Student: The target is the laminin IV type A domain of mouse basement membrane-specific heparan sulfate proteoglycan core protein: AQVLGASEQPSQFSLSNAAGTHTTSEGVSSPAPGELSFSSFHNLLSEPYFWSLPASFRGDKVTSYGGELRFTVMQRPRPSSAPLHRQPLVVLQGNNIVLEHHASRDPSPGQPSNFIVPFQEQAWQRPDGQPATREHLLMALAGIDALLIQASYTQQPAESRLSGISMDVAVPENTGQDSAREVEQ

The starting nanobody, numbered sequentially, is: EVQLVESGGGVVQPGGSLRLSCAASGFTISDKAMSWVRQAPGKGPEWVSSISRKRGITLYADSVKGRFTISRDNSKNTLYLQMNSLRPEDTALYYCARDAMIGGPRPSFYSSQGTLVTVSS

Predicted starting complex, target first:
């Protein structure tokens, strides 16, 4: 398998609401190599925001099935900020499918937290809460339109940092799992 | 200008078959995820089936799985829905869509008029 990393410049990242209707790259900085930071939440709409990964993570990533997405997040709320209602840690959008990965708990404020998110259907659910199927996951991965990582965890966030982003690509097929995939045309 | 034109609907007895076609113009059909959506009389739109861009991975609503087959012919820029073992509850106006949200509460459409399928004895 190969590993796709995110050593791109800060301008290739953006903050987006879940609907994709409000997106900005203004205010994204890199305080250290391989680390991204955003602190300008006061300029955003009053709703949850997500890191939107660069174009290199979009498109046909069906060969990521069976691999992992890996990243580290750190978040700091403003003092006395209330938690958001439950939000997905990762949102995968592709071929008009939306899938969500929900972490068991939020990262502790000020503490970097490492996450490993498998590209296996057991780690994903549909927005209505139903589990994803293998077919849902393969369909989404075959044409990724957006890959989002939760940036805000409270109603008044102060800072979000994202680092260590990598994704497995070209994962070898297991015996028989992808051999039944329909052939185009 | 993007256009989607459906055809192939008609009246059929329960257990029968129909093949719907959706001719696309203004874009290359294999570059977009494509869907079939149906609307029965007095009901809201219901997602039926989708096919992914490029690879052609398919997905079906539980109510049609095993009976309907989505496909496309890239040389004709045309999407198809083969409907077998039709039931009266399949009666609906069928339209093809680009950018329809799968499994969500509201699909987005680029179809114009749809094609009517009536399943009755």
């Amino acid at each position: 398998a190969q590993v796709l990393g995110a050593s791109e410049q800060p301008s290739q990242f953006s903050l987006s609401n879940a609907a994709g209707t409000h997106t900005t790259s203004e205010g994204v900085s890199s305080p250290a190599p391989g680390e991204l930071s955003f602190s300008s939440f006061h300029n955003l709409l009053s709703e949850p925001y997500f890191w939107s990964l660069p174009a290199s993570f979009r498109g046909d990533k069906v060969t990521s099935y069976g691999g992992e997405l890996r990243f580290t997040v750190m978040q700091r709320p403003r003092p006395s900020s209330a938690p958001l209602h439950r939000q997905p840690l990762v949102v995968l959008q592709g071929n008009n499918i939306v899938l969500e990965h929900h972490a068991s708990r939020d990262p502790s404020p000020g503490q970097p937290s490492n996450f490993i998110v498998p590209f296996q259907e057991q780690a994903w659910q549909r927005p209505d809460g139903q589990p994803a199927t293998r077919e849902h996951l393969l369909m989404a991965l075959a044409g990724i339109d957006a890959l989002l990582i939760q940036a805000s965890y409270t109603q008044q966030p102060a800072e979000s940092r994202l680092s260590g982003i990598s994704m497995d690509v070209a994962v070898p097929e297991n015996t028989g799992q992808d051999s039944a995939r329909e052939v185009e045309q | 200008e993007v256009q989607l034109v459906e055809s192939g609907g008609g009246v059929v007895q329960p257990g029968g078959s129909l093949r719907l076609s959706c001719a696309a113009s203004g874009f290359t059909i294999s570059d977009k995820a494509m869907s079939w959506v149906r609307q029965a009389p007095g009901k809201g739109p219901e997602w039926v089936s989708s096919i992914s861009r490029k690879r052609g991975i398919t997905l079906y609503a539980d109510s049609v799985k095993g009976r309907f087959t989505i496909s496309r012919d890239n040389s004709k820029n045309t999407l198809y829905l083969q409907m077998n073992s039709l039931r009266p509850e399949d009666t609906a106006l069928y339209y093809c869509a680009r950018d329809a949200m799968i499994g969500g509460p509201r699909p987005s459409f680029y179809s114009s008029q749809g094609t009517l399928v009536t399943v009755s004895s």

Tutor: Every verdict on binding, like every structure, is computed rather than measured.

Student: What happens with S52L and R53D?

Tutor: This candidate is predicted to bind far more weakly. Originally, binder Ser52 rests against target Asn95 and Met139, while binder Arg53 hydrogen-bonds to target Asn95 and Gly143 and forms a salt bridge with Asp145. Aspartate could repel Asp145 and leucine could crowd its neighbours, but no reliable pose emerges.

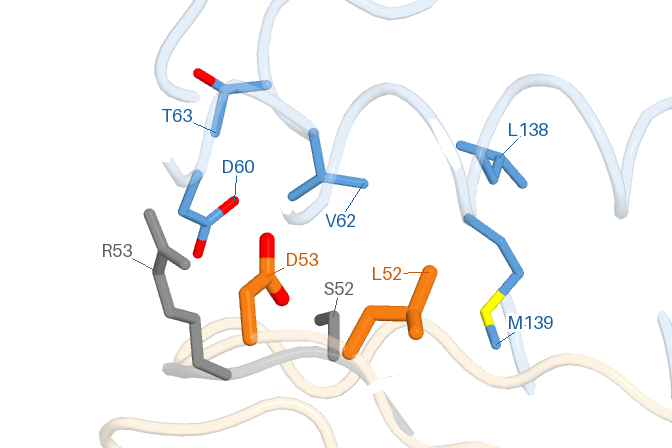
R53D and S52L near target Asp60 and Met139, with the old binder overlaid on the new pose, old side chains gray, new ones orange and target residues blue. These views use one predicted model apiece and draw its polar contacts as dashes; the description keeps to bonds found in a majority of the models.

Student: And S52F with T58H?

Tutor: Together they are predicted to weaken binding greatly, leaving the pose uncertain. Binder Thr58 has no consistent target contact, so the bulky ring replacing Ser52 is the likelier cause, though neither edit is isolated.

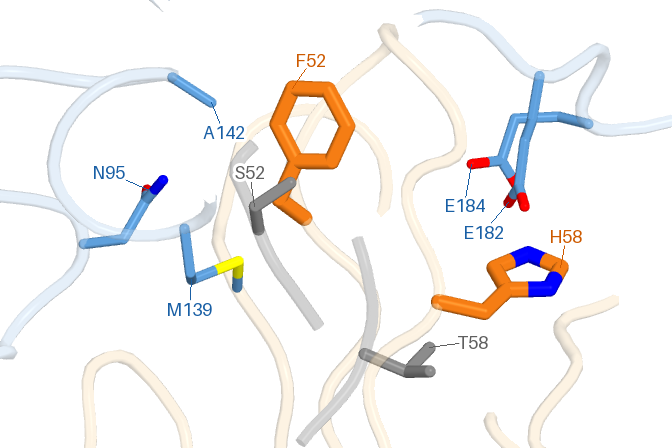
S52F and T58H, with target Asn95, Met139 and Ala142.

Student: What about I51V, R55D and D99L?

Tutor: That candidate underperforms badly in silico and cannot be placed reliably. Beforehand, binder Ile51 and Asp99 only graze target Met139 and Asn96, respectively, whereas binder Arg55 lies against target Val62 and pairs with Asp60. Reversing its charge plausibly turns attraction into repulsion.

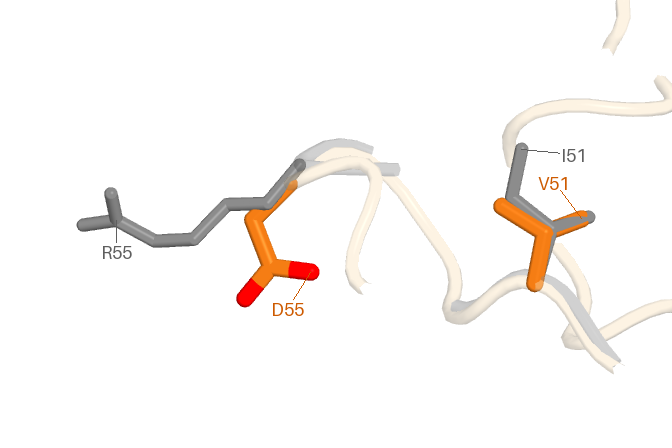
R55D and I51V, with the old binder overlaid on the new pose and no target residue close enough to draw.

Student: How does I57F fare?

Tutor: Predicted binding is about unchanged, so the start remains the running best. Binder Ile57 touches target Leu138 and Met139, and phenylalanine also reaches Val62 and Ala142. The pose shifts: binder Leu59 meets target Ile97, but binder Arg53 loses its hydrogen bond to target Gly143. The gains and the loss may cancel.

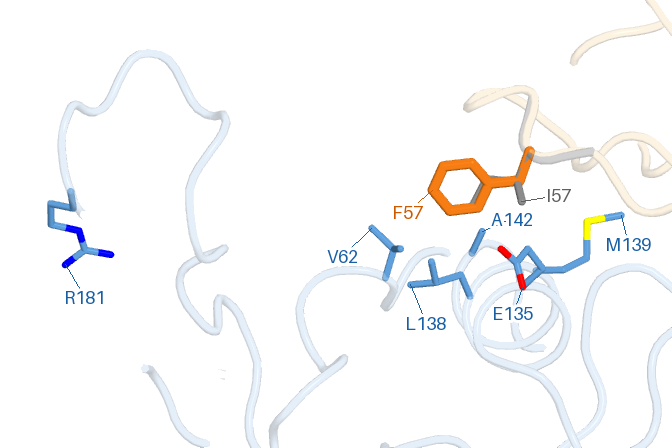
I57F among target Val62, Leu138, Met139 and Ala142.

Student: What does R55L do?

Tutor: It is predicted to impair binding severely, with no dependable pose. Leucine is hydrophobic enough to suit target Val62, but cannot replace the salt bridge to Asp60.

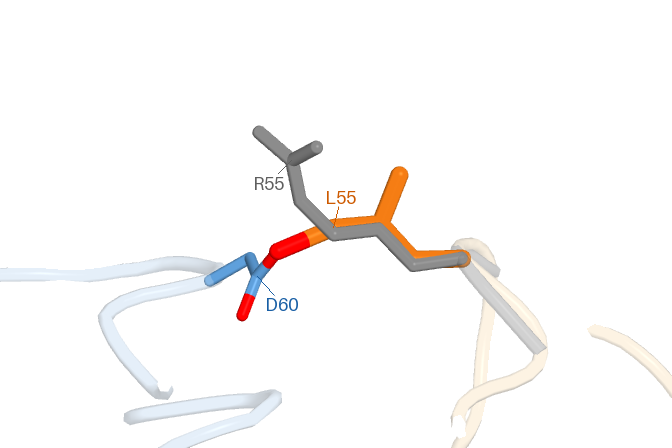
R55L and target Asp60, with the old binder overlaid on the new pose.

Student: And R55G with I102Q?

Tutor: The pair is predicted to bind much more weakly, and its placement is unclear. Glycine removes the side chain that pairs with target Asp60. Binder Ile102 originally touches target Ile97 and shares a backbone hydrogen bond with Asn96. Glutamine could keep that bond, but may suit the nonpolar neighbour less.

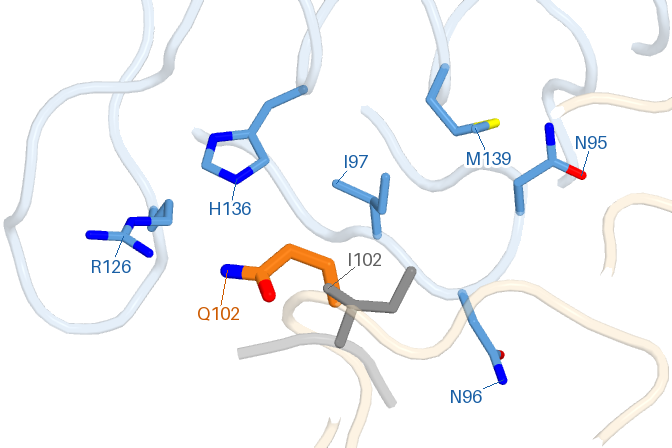
I102Q, with target Asn96, Ile97 and Arg126.

Student: What about K54G?

Tutor: It underperforms in silico, although neither residue steadily contacts the target. The pose moves: binder Trp47 meets target Glu184 and Gln185, and binder Arg53 gains packing against target Asn95 as binder Ser52 loses it. Glycine may loosen the loop.

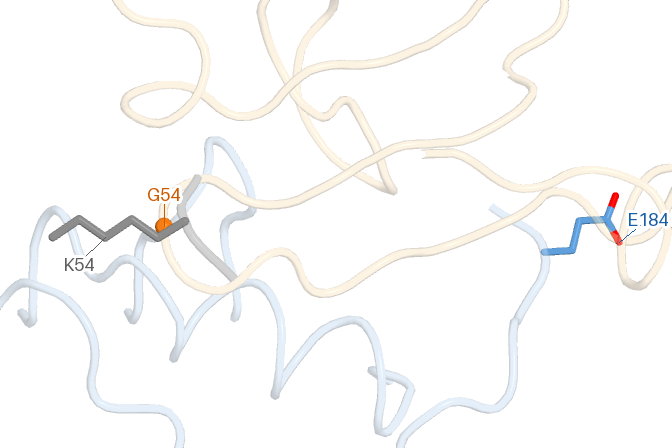
K54G, with target Glu184.

Student: How about R55K?

Tutor: Lysine is predicted to weaken binding sharply, and no trustworthy pose remains. Positive charge alone therefore seems insufficient. Arginine's longer reach and flat, hydrogen-bonding tip may fit target Asp60 and Val62 in a way lysine cannot.

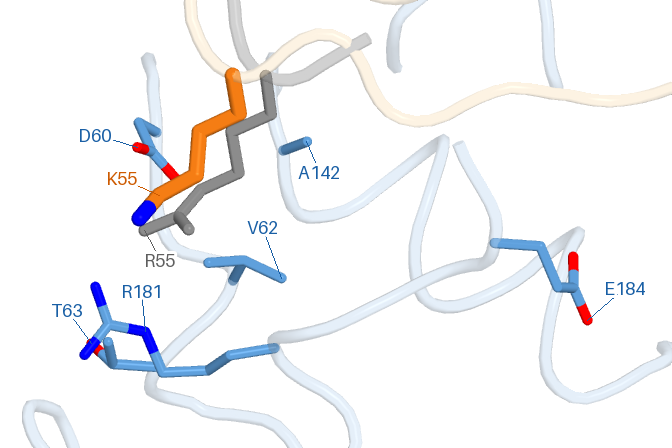
R55K, with target Asp60, Val62 and Ala142.

Student: What comes of R53Q, K54I and R55L?

Tutor: This candidate underperforms heavily in silico, with its pose unresolved. It removes both arginines that pair with target Asp145 and Asp60. R55L is very costly alone, so the other edits' share is unknown.

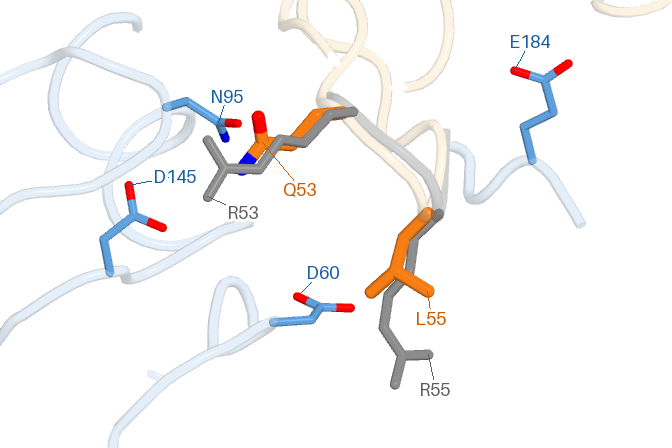
R55L and R53Q near target Asp60, Asn95 and Asp145, with the old binder overlaid on the new pose.

Student: And D99Q?

Tutor: It is predicted to impair binding. Binder Asp99 only brushes target Asn96, and the glutamine version has no reliable placement, so the contacts do not explain the loss.

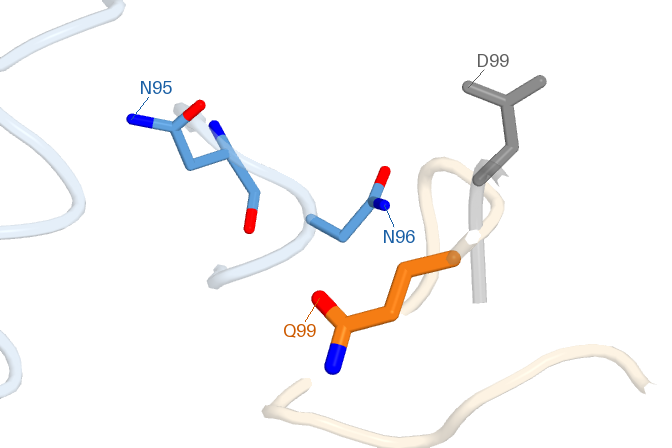
D99Q, with target Asn95 and Asn96.

Student: What about S52N, T58K and D99T?

Tutor: They are predicted to weaken binding greatly, leaving no clear pose. Asparagine may be too large beside target Asn95 and Met139, but losing binder Asp99 or adding the lysine could also matter.

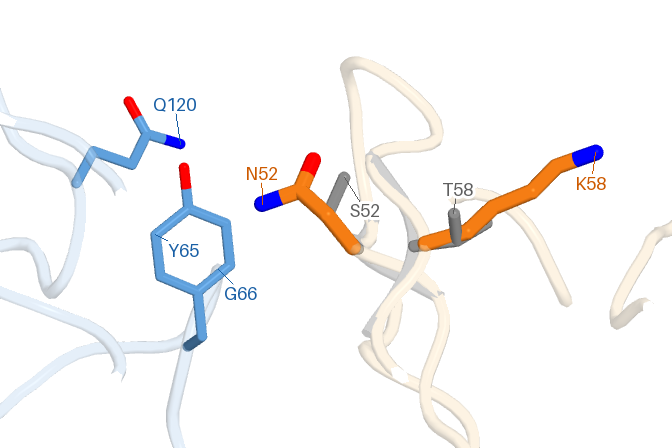
S52N and T58K near target Tyr65, Gly66 and Gln120, with the old binder overlaid on the new pose.

Student: How do D99N and I102Y fare?

Tutor: The candidate is predicted to bind far more weakly. Tyrosine may fit against target Ile97 less well than isoleucine, and binder Asp99 is again lost. With the pose in doubt, either could be responsible.

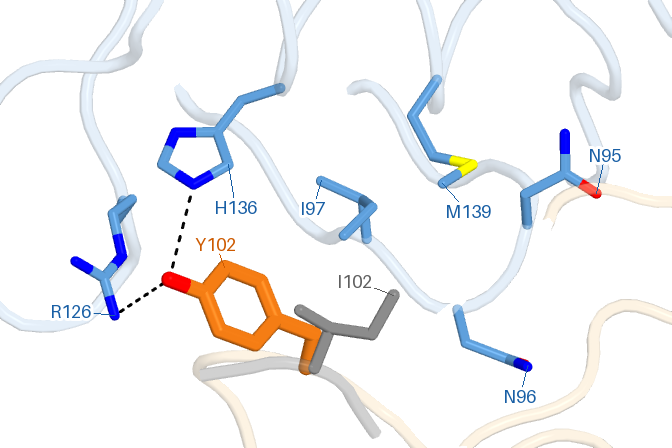
I102Y, with target Asn96, Ile97 and His136.

Student: And S52V, I57Y and I102F?

Tutor: In silico, the trio underperforms by a wide margin, without a credible pose. All three enlarge side chains already touching the target, around Asn95, Met139 and Ile97, so crowding is a reasonable guess.

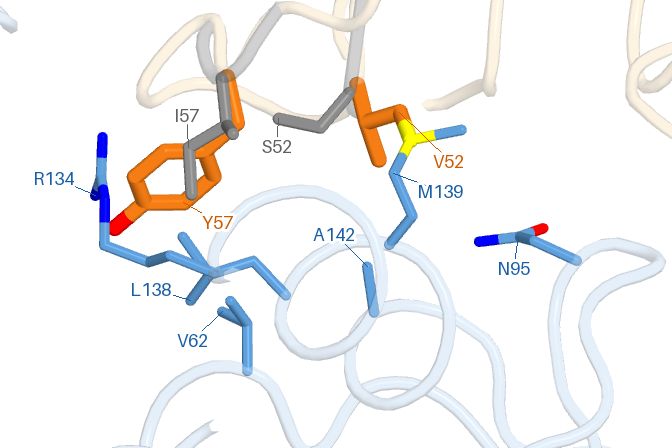
I57Y and S52V near target Asn95, Leu138 and Met139, with the old binder overlaid on the new pose.

Student: What does R55S do?

Tutor: Serine is predicted to impair binding severely, and the placement is uncertain. It is short and uncharged, so the loss again suggests a need for arginine's bridge to target Asp60.

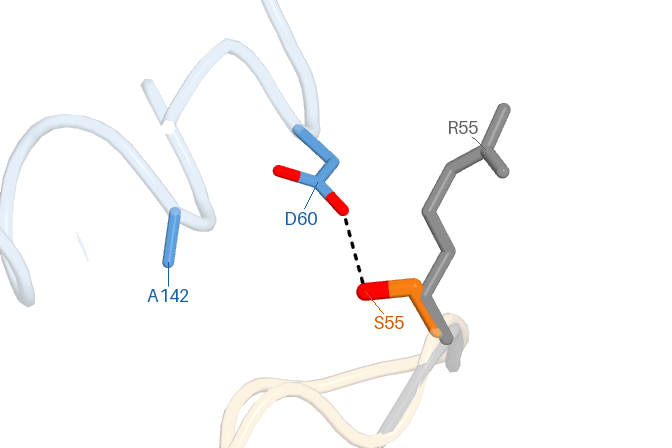
R55S near target Asp60 and Ala142, with the old binder overlaid on the new pose.

Student: What about M101K?

Tutor: It is predicted to strengthen binding and becomes the running best. Binder Met101 grazes target Asn96, and lysine lightly touches Val98 too. The pose shifts, bringing binder Leu59 against target Met139. No new salt bridge appears, so the benefit may be indirect.

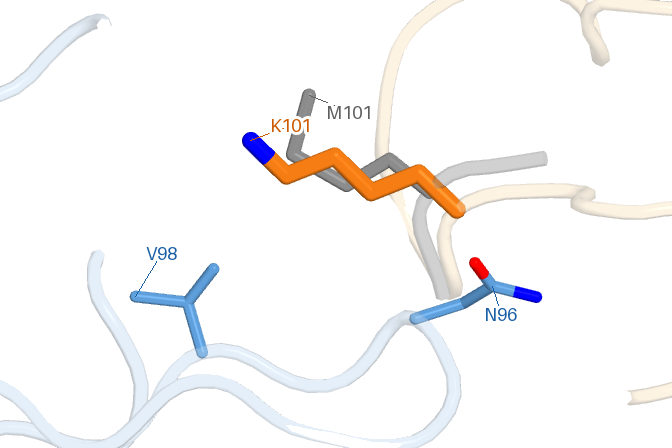
M101K, with target Asn96 and Val98.

Student: And adding G56P and G103D?

Tutor: This candidate outperforms the running best in silico, and both edits carry forward. Binder Gly103 has no steady partner, but Asp103 lies against target Arg126 and forms a salt bridge. That pairing probably helps. Binder position 56 has no lasting contact either way, though proline could contribute by stiffening its loop.

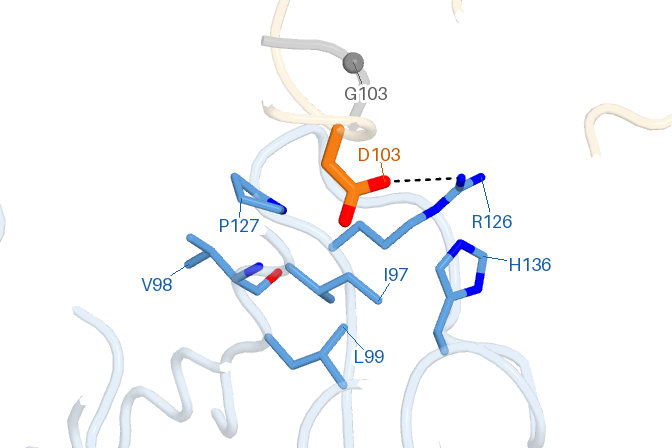
G103D, with target Ile97, Arg126 and His136.

Student: What happens with I29F, S52A and A100L?

Tutor: The candidate is predicted to bind more tightly and becomes the running best. Binder position 29 still lacks steady contact, and Leu100, like the alanine just before it, only skims target Asn96. Binder Ala52 touches target Asn95 and Met139 more lightly than serine, while binder Arg55 gains contact with target Ala142. A smaller residue may let the loop settle, but no single edit can take the credit.

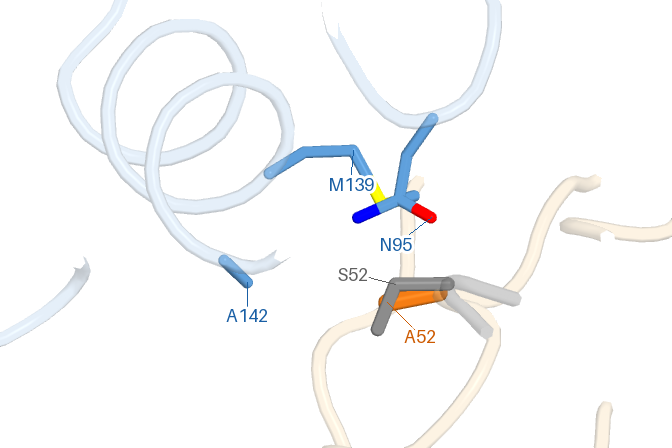
S52A, with target Asn95, Met139 and Ala142.

Student: Which candidate is best overall?

Tutor: The one carrying I29F, S52A, G56P, A100L, M101K and G103D. It has a confidently modelled interface and is predicted to bind far more tightly than the start: EVQLVESGGGVVQPGGSLRLSCAASGFTFSDKAMSWVRQAPGKGPEWVSSIARKRPITLYADSVKGRFTISRDNSKNTLYLQMNSLRPEDTALYYCARDLKIDGPRPSFYSSQGTLVTVSS

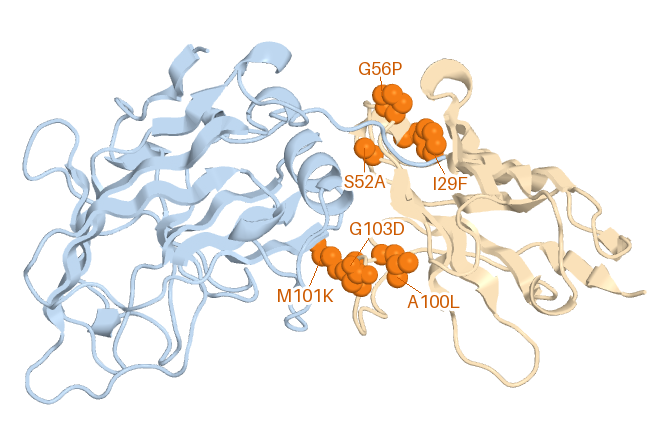
The whole final complex, with the target pale blue, the binder pale orange and side chains that differ from the start as orange spheres.

Student: What does this target want from a binder?

Tutor: The predictions favor three salt bridges: binder Arg53, Arg55 and Asp103 with target Asp145, Asp60 and Arg126, respectively. The evidence is clearest for Arg55, which even lysine cannot replace.

They also favor hydrophobic side chains, with binder Ile57 against target Leu138 and Met139, binder Leu59 against target Ile97, Glu135, His136 and Met139, and binder Ile102 against target Ile97. Alongside these, binder Lys101 rests on target Val98, and binder Ala33 touches target Asn95 and hydrogen-bonds through its backbone to Asn96.

In the binder, they argue against replacing Arg55 or Asp99, or putting glycine at 54. Less certainly, because those edits come in groups, they favor keeping Arg53, keeping position 52 small and avoiding aromatic or polar side chains at 102.